Scientist: What is the starting design, and how does it sit on its target?

Colleague: It is a 65-residue minibinder against gluconokinase from Rufibacter. The structures and binding effects discussed here all come from computation, with nothing measured.

Target: MSYIIMGVSGSGKSTVGELLAKRLKLHFIDADDHHLAPSIAKMASGIPLTDEDRAEWLRKLNHLLLQAEATGQEVVMACSALKEKYRQVLQQDLKNTLKIVFLHGDEALLKSRMGARTAHFMPETLLASQLQTLEKPSKALNLDIIHAPEELVQQIMQHYGSTDPSFLEENKN

Starting binder: SSEAFRRLEEKFARDAEVLRQILERAERASSEEERRRLYEEAIEFYEYAAYQYEKERRRILRELQ

Predicted complex (target, then binder):
């Protein structure tokens, strides 16, 4: 079943997700690559998305997960997925339960993990609001971002019993 | 090129101003529900803008190699 790598800004969702996908030889999907064309146009014009725009976006992400399941494929998706209702939309009509990985850390650590430009762009009140908006998932692997991305990926693979094909090659040597 | 980086920085500056305006509206919101909604809009706008900035920055750097 597909993986969702979730967390607030600065948690390393894309970094961890890309590395995990590489290690498992799965497709990587960043949710921010899949906004609908009208929503892209709105944000390019400096207009934020509404609740309705978000709902359409989440349904598109759910459709990508359904397509993968219908072909017997697994994917790794990076998505903030801060609220339970967002995660419920992602899970909708899937036969198998998504593997939710929640990356967490304190505010200072989150800011230190962002790029200098994007960290400067992030007002302190916004990060605090992300943390207040976050509804902690009830069924997720919780990982502390104090660990390096490579360690986090190893913990994900160990928790779900995933076998890295390269492990078999290394054992032959 | 320096022109590509200049355009990137100009877009990012515009996005930062939009974000600041959303947050000011949230501070002036008349209800807690409206404040929460505006923060959710700001969060999503920031995540998309930061993602696009880093993606484009990496693309420009790859073209210089």
């Amino acid at each position: 079943m597909s993986y969702i790598i979730m967390g607030v800004s600065g948690s390393g969702k894309s970094t961890v997700g890309e590395l995990l996908a590489k290690r498992l030889k799965l497709h990587f999907i960043d949710a921010d690559d899949h906004h609908l064309a009208p929503s892209i146009a709105k944000m390019a014009s400096g207009i934020p998305l509404t609740d309705e725009d978000r709902a359409e976006w989440l349904r598109k992400l759910n459709h990508l997960l359904l397509q993968a399941e219908a072909t017997g494929q697994e994917v790794v998706m990076a998505c903030s997925a801060l609220k339970e209702k967002y995660r419920q939309v992602l899970q909708q009509d899937l036969k198998n339960t998504l593997k939710i990985v929640f990356l967490h850390g304190d505010e200072a650590l989150l800011k230190s993990r962002m790029g200098a430009r994007t960290a400067h762009f992030m007002p302190e009140t916004l990060l605090a609001s992300q943390l207040q908006t976050l509804e902690k998932p009830s069924k997720a692997l919780n990982l502390d971002i104090i660990h390096a991305p490579e360690e986090l990926v190893q913990q994900i693979m160990q928790h779900y019993g995933s076998t890295d094909p390269s492990f078999l090659e290394e054992n032959k040597n | 090129s320096s022109e590509a980086f200049r355009r990137l920085e100009e877009k990012f500056a515009r996005d930062a101003e939009v974000l600041r305006q959303i947050l000011e509206r949230a501070e002036r919101a008349s209800s807690e529900e409206e404040r929460r909604r505006l923060y959710e809009e700001a969060i999503e706008f920031y995540e998309y803008a930061a993602y696009q900035y880093e993606k484009e920055r990496r693309r420009i750097l790859r073209e210089l190699q």

Binder helix 1 lays F12, A16 and L19 against target F121. Helix 2 runs past the target's basic R54 and K83, then its S9, and on to its acidic D30, D32 and D33. This design is the template for each mutant until another replaces it.

Scientist: What does E40K/Y53H, in helix 2, do?

Colleague: It scores below the template, with no reliable pose. Binder E40 forms salt bridges with target R54 and K83, which a lysine would probably repel. But binder Y53 rests on target R117 and T118, so either substitution could be responsible.

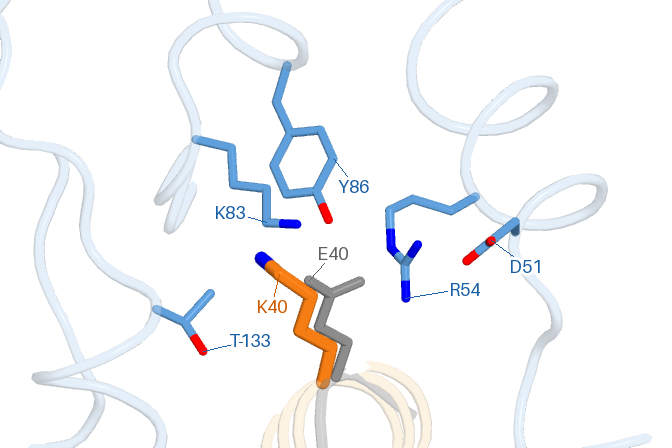
E40K overlaid on the template's pose near target D51, R54 and K83, with the old side chain gray, the new one orange and target residues blue. Throughout, dashed lines are the polar contacts of just the one model drawn; the description keeps to bonds found in a majority of the models.

Scientist: And K55E, farther along that helix?

Colleague: The calculation disfavors it, and the placement becomes uncertain. Binder K55 pairs with target D33, so reversing its charge likely turns attraction into repulsion.

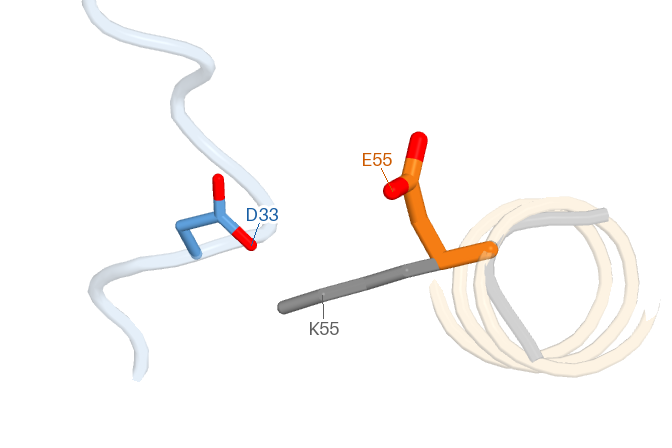
K55E overlaid on the template's pose beside target D33.

Scientist: How about F12V/V18M in helix 1?

Colleague: The predicted effect is negative, with no dependable pose. Binder F12 spans target R117, T118 and F121, while binder V18 touches target G46. Valine may be too short to replace the ring, though the methionine's part is unresolved.

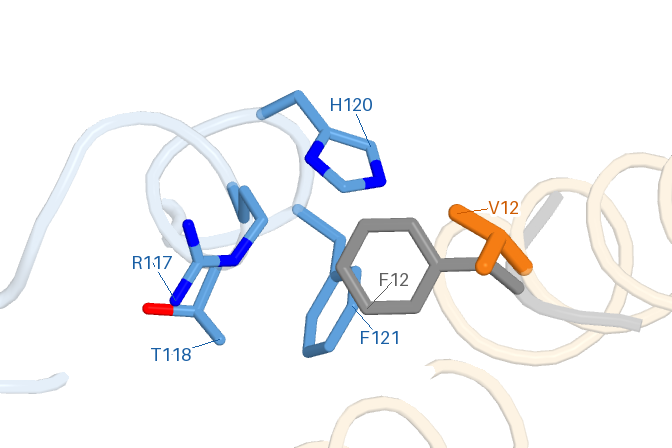
F12V with target R117, T118 and F121.

Scientist: What happens with R37K/E40Q in helix 2?

Colleague: It scores level with the template, which stays. Binder R37 only grazes target D51, whereas K37 forms a salt bridge with it. Binder Q40 gives up the glutamate's salt bridges but rests on target R54 and hydrogen-bonds to target Y86. Gains and losses may cancel.

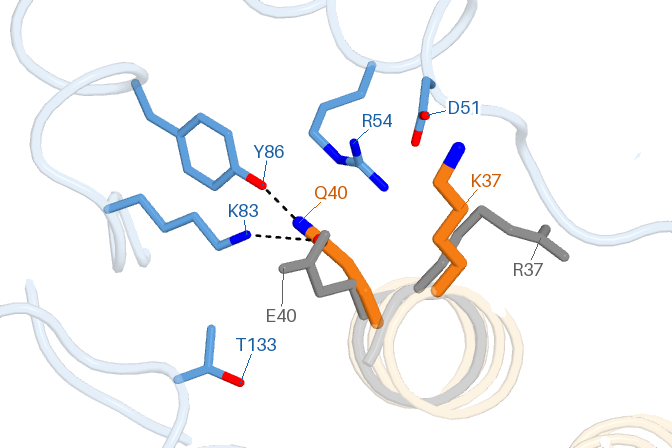
R37K/E40Q with target D51, R54, K83 and Y86.

Scientist: And L23R in helix 1?

Colleague: It is predicted to be harmful, and no clear pose emerges. Binder L23 lies against target P123, whose nonpolar ring probably suits leucine better than a long, charged side chain.

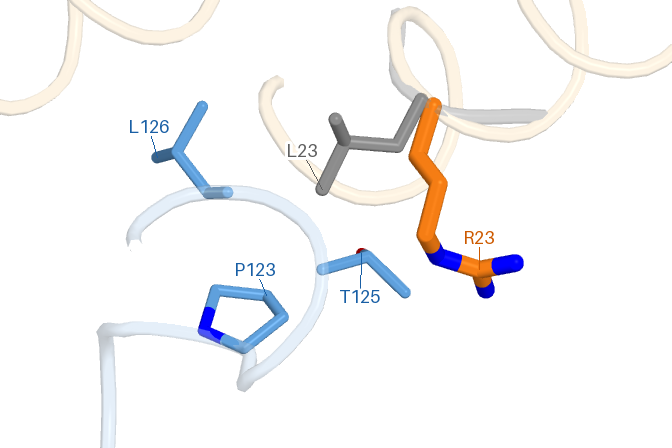
L23R overlaid on the template's pose near target P123, T125 and L126.

Scientist: What about F12M?

Colleague: That is predicted to be harmless, without displacing the template. Binder M12 keeps the contact with target F121 but loses target R117 and T118, and other contacts shift around target G46. A long hydrophobic side chain seems sufficient here, even without a ring.

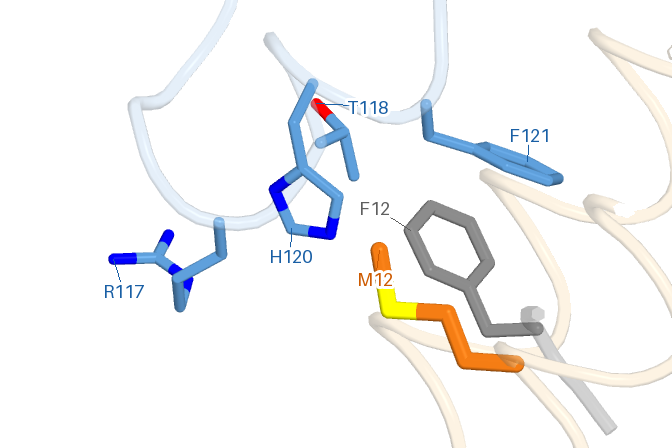
F12M with target R117, T118 and F121.

Scientist: How does E40R fare?

Colleague: It scores far below the template and has no trustworthy pose. This lone substitution puts a positive charge where binder E40 pairs with target R54 and K83. Since the glutamine mutant holds level, repulsion seems a likelier cause than the lost salt bridges alone.

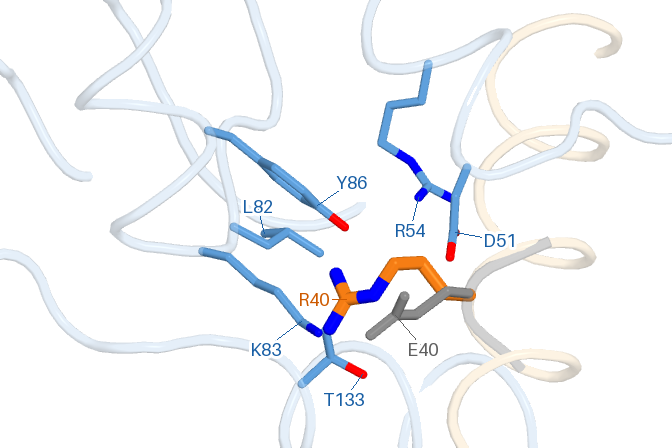
E40R overlaid on the template's pose near target R54, K83 and Y86.

Scientist: And E41K/E44K in helix 2?

Colleague: The calculation strongly disfavors it and cannot place it reliably. Binder E44 contacts target L49 and forms a salt bridge with target R54, while binder E41 brushes both. Lysines there plausibly repel the arginine, though their shares cannot be separated.

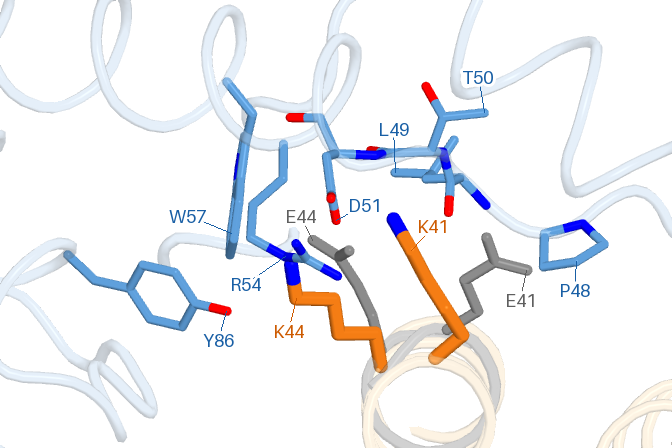
E41K/E44K overlaid on the template's pose near target L49, D51 and R54.

Scientist: What does F45M/Y46L do in the middle of that helix?

Colleague: The predicted effect is strongly negative, and the pose is uncertain. Binder F45 covers target M43, G46 and P48. Binder Y46 fits among target S9, F121, M122 and L126 and hydrogen-bonds to the backbone of target T118. Leucine cannot make that bond, which may matter, but both rings go at once.

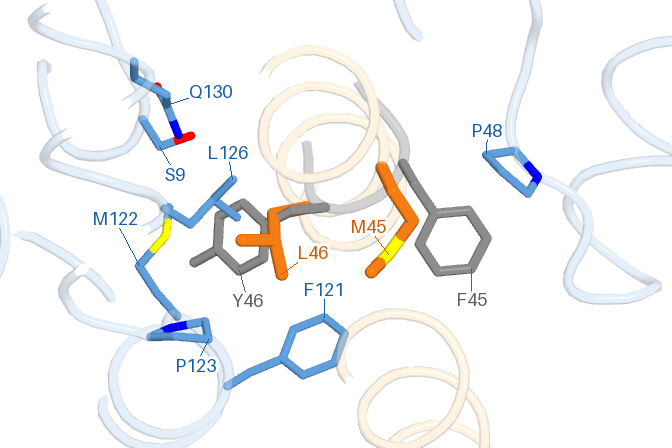
F45M/Y46L overlaid on the template's pose near target S9, P48, F121 and L126.

Scientist: And V18L, back in helix 1?

Colleague: The calculation is indifferent, so the template stays. Binder L18 touches target G46 just as valine does, and the extra carbon apparently finds little more to bury.

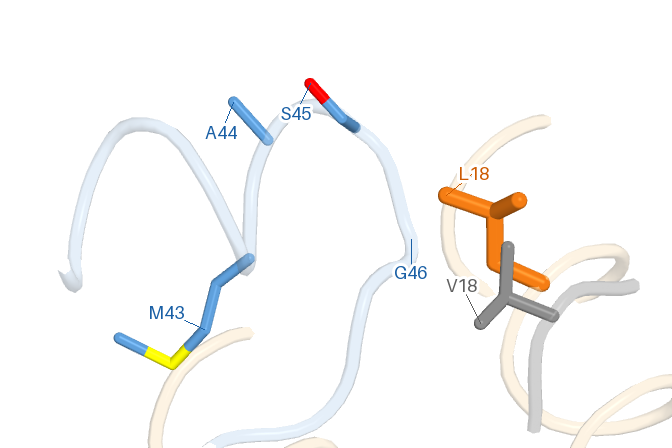
V18L with target M43, A44 and G46.

Scientist: What about K11A in the same helix?

Colleague: Its predicted effect is neutral, and it is not kept. Neither lysine nor alanine at binder position 11 has a lasting target contact. Elsewhere, binder E47 loses its salt bridge with target K13, and binder I43 reaches target S129.

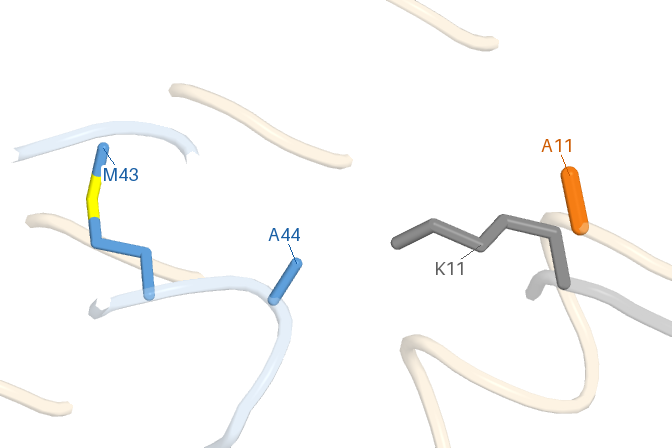
K11A with target M43 and A44.

Scientist: How does E9D/F45L, with a substitution in each helix, compare?

Colleague: It scores about the same, leaving the template in place. Binder D9 preserves the salt bridge to target R117. Binder L45 keeps target M43 but loses target G46 and P48, suggesting that the ring is dispensable.

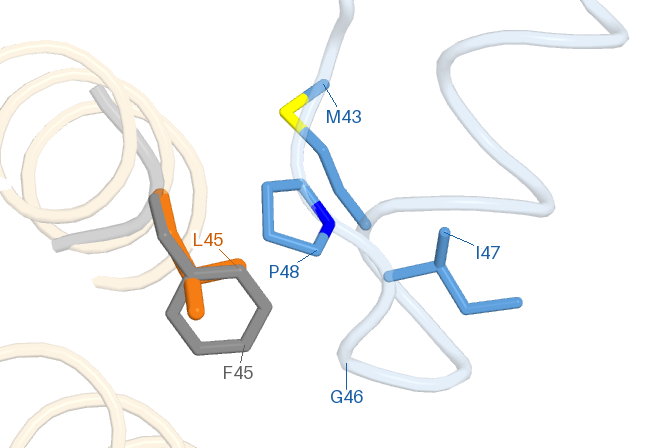
F45L with target M43, G46 and P48.

Scientist: And I22L/E41K, also across both helices?

Colleague: It is predicted to be very harmful, with no settled pose. Binder I22 rests on target P48, and binder E41 lies near target R54. E41K appears in two heavily disfavored mutants, making its charge a suspect, but it is never tested alone.

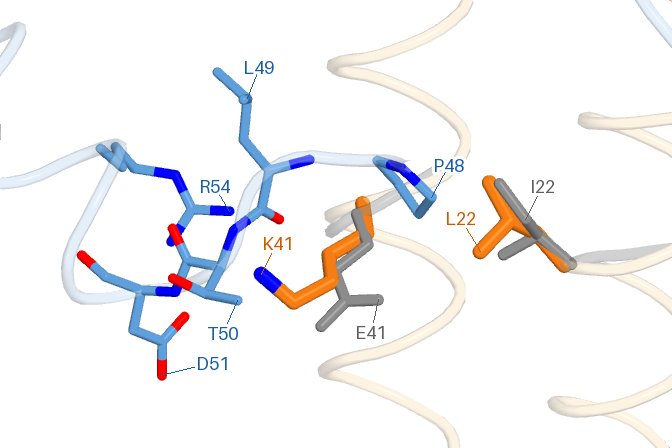
I22L/E41K overlaid on the template's pose near target P48, L49 and R54.

Scientist: What comes of E9W/Y46W?

Colleague: This mutant scores below the template and lacks a reliable pose. Tryptophan cannot reproduce binder E9's salt bridge with target R117. At binder position 46, it lacks tyrosine's hydroxyl and may fit poorly beside target T118. Either could account for the drop.

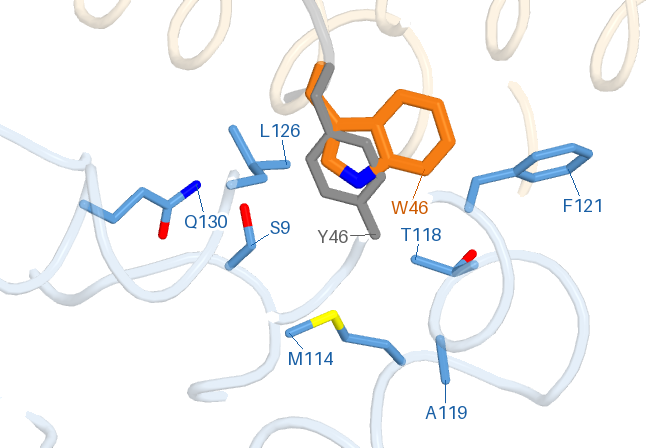
Y46W with target S9, T118, F121 and L126.

Scientist: And E47Y/K55M in helix 2?

Colleague: It is heavily disfavored by the calculation, its placement unclear. Binder E47 hydrogen-bonds to target S9 and S80 and pairs with target K13, a polar site that tyrosine may crowd. Methionine also removes binder K55's attraction to target D33, so the cause is ambiguous.

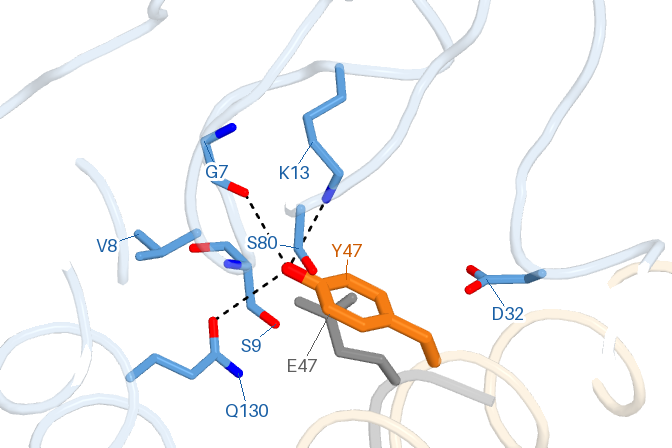
E47Y with target S9, K13, D32 and S80.

Scientist: What about K11I/I43T, one in each helix?

Colleague: The predicted effect is positive, and this becomes the template. Binder I11 still has no lasting target contact. At binder position 43, threonine keeps isoleucine's contact with target Q130 but loses target L126. Binder R14 gains a hydrogen bond to the backbone of target A44. A small polar residue may suit the glutamine, but the contacts don't settle which substitution helps.

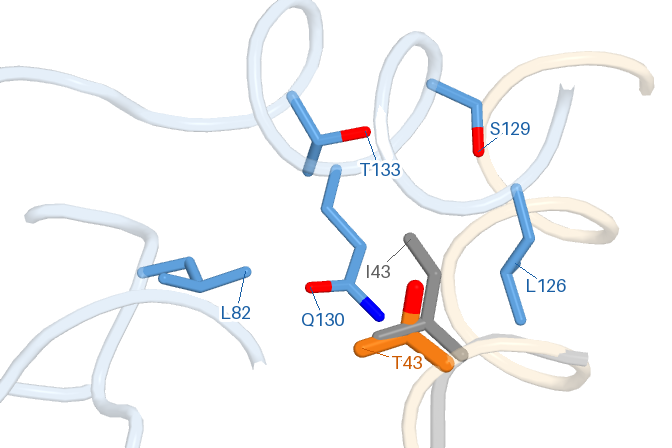
I43T with target L126, S129 and Q130.

Scientist: How does K55I do on that template?

Colleague: It scores below it. Binder I55 hardly reaches target D33, so the salt bridge is gone, and binder Y53 loses target T118. Together with K55E, this suggests that the positive charge matters.

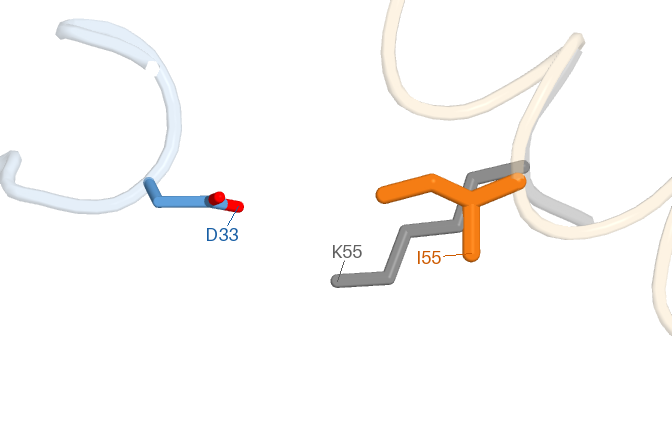
K55I with target D33.

Scientist: And Y51R, one helical turn earlier?

Colleague: The calculation favors it, so it joins the template. Binder Y51 lies against target D30, D32 and D33, hydrogen-bonding to the last. Arginine keeps that packing and forms salt bridges with target E18, D30 and D33. Matching this acidic patch probably explains the gain, although helix 1 contacts also shift.

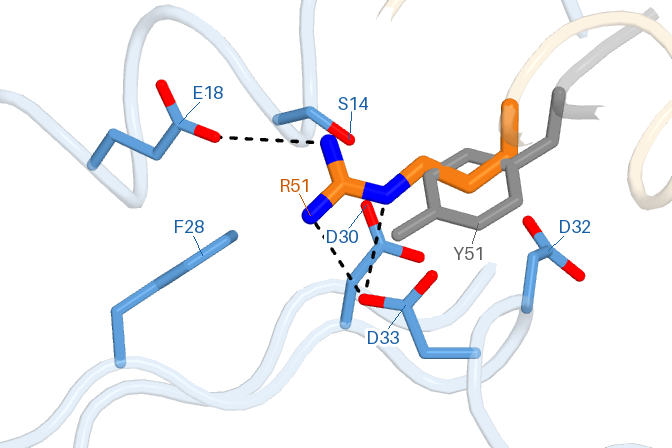
Y51R with target E18, D30, D32 and D33.

Scientist: What about E44D/E47D?

Colleague: It is predicted to be helpful and becomes the template. Both binder side chains shorten but stay negative. Binder D44 keeps the glutamate's current contacts with target H35 and R54. Binder D47 still hydrogen-bonds to target S9 and now touches the like-charged target D32. Binder E40 gains a backbone hydrogen bond to target R54. Shorter acids may let the helix settle better, but neither is tested alone.

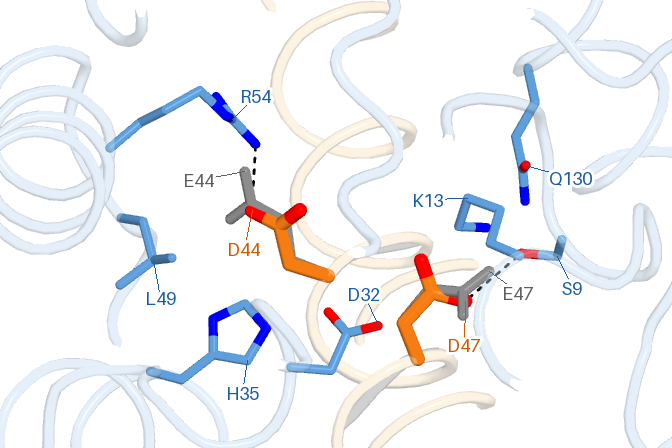
E44D/E47D with target S9, D32, H35 and R54.

Scientist: Which design comes out best overall?

Colleague: That one, carrying K11I/I43T/E44D/E47D/Y51R. It scores far above the starting design, with a confidently predicted interface.

Final binder: SSEAFRRLEEIFARDAEVLRQILERAERASSEEERRRLYEEATDFYDYAARQYEKERRRILRELQ

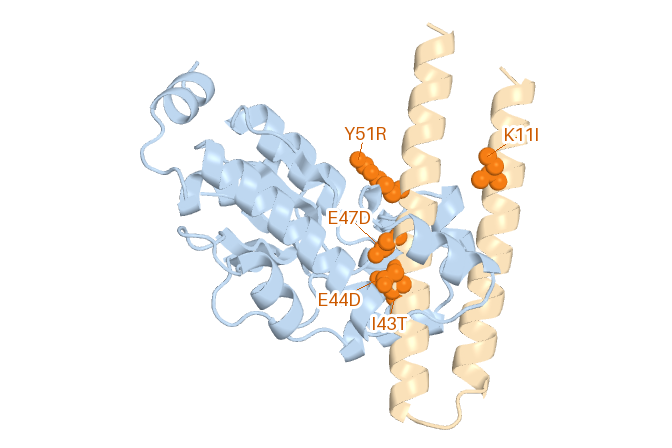
The final complex, with the target pale blue, the binder pale orange and side chains that differ from the start as orange spheres.

Scientist: So what does this target want from a binder?

Colleague: The predictions favor complementary charges along helix 2. That means arginine at binder position 51 and lysine at 55 for the acidic patch around target D33, and acids at binder 40 and 44 facing target R54, though a mutant with glutamine at 40 holds level. The best design has aspartates at 44 and 47, the latter bonding to target S9, and threonine at 43 against target Q130.

They also favor nonpolar packing, with phenylalanine or methionine at binder 12 on target F121, leucine at 23 on target P123, and phenylalanine or leucine at 45 on target M43. Binder Y46 seems worth keeping for its packing and its bond to target T118, although it is only ever replaced alongside another residue.

The clearest things to avoid are arginine at binder 23 or 40 and loss of the positive charge at 55. Lysines at 40, 41 and 44 and tyrosine at 47 also look risky, on evidence from paired substitutions only.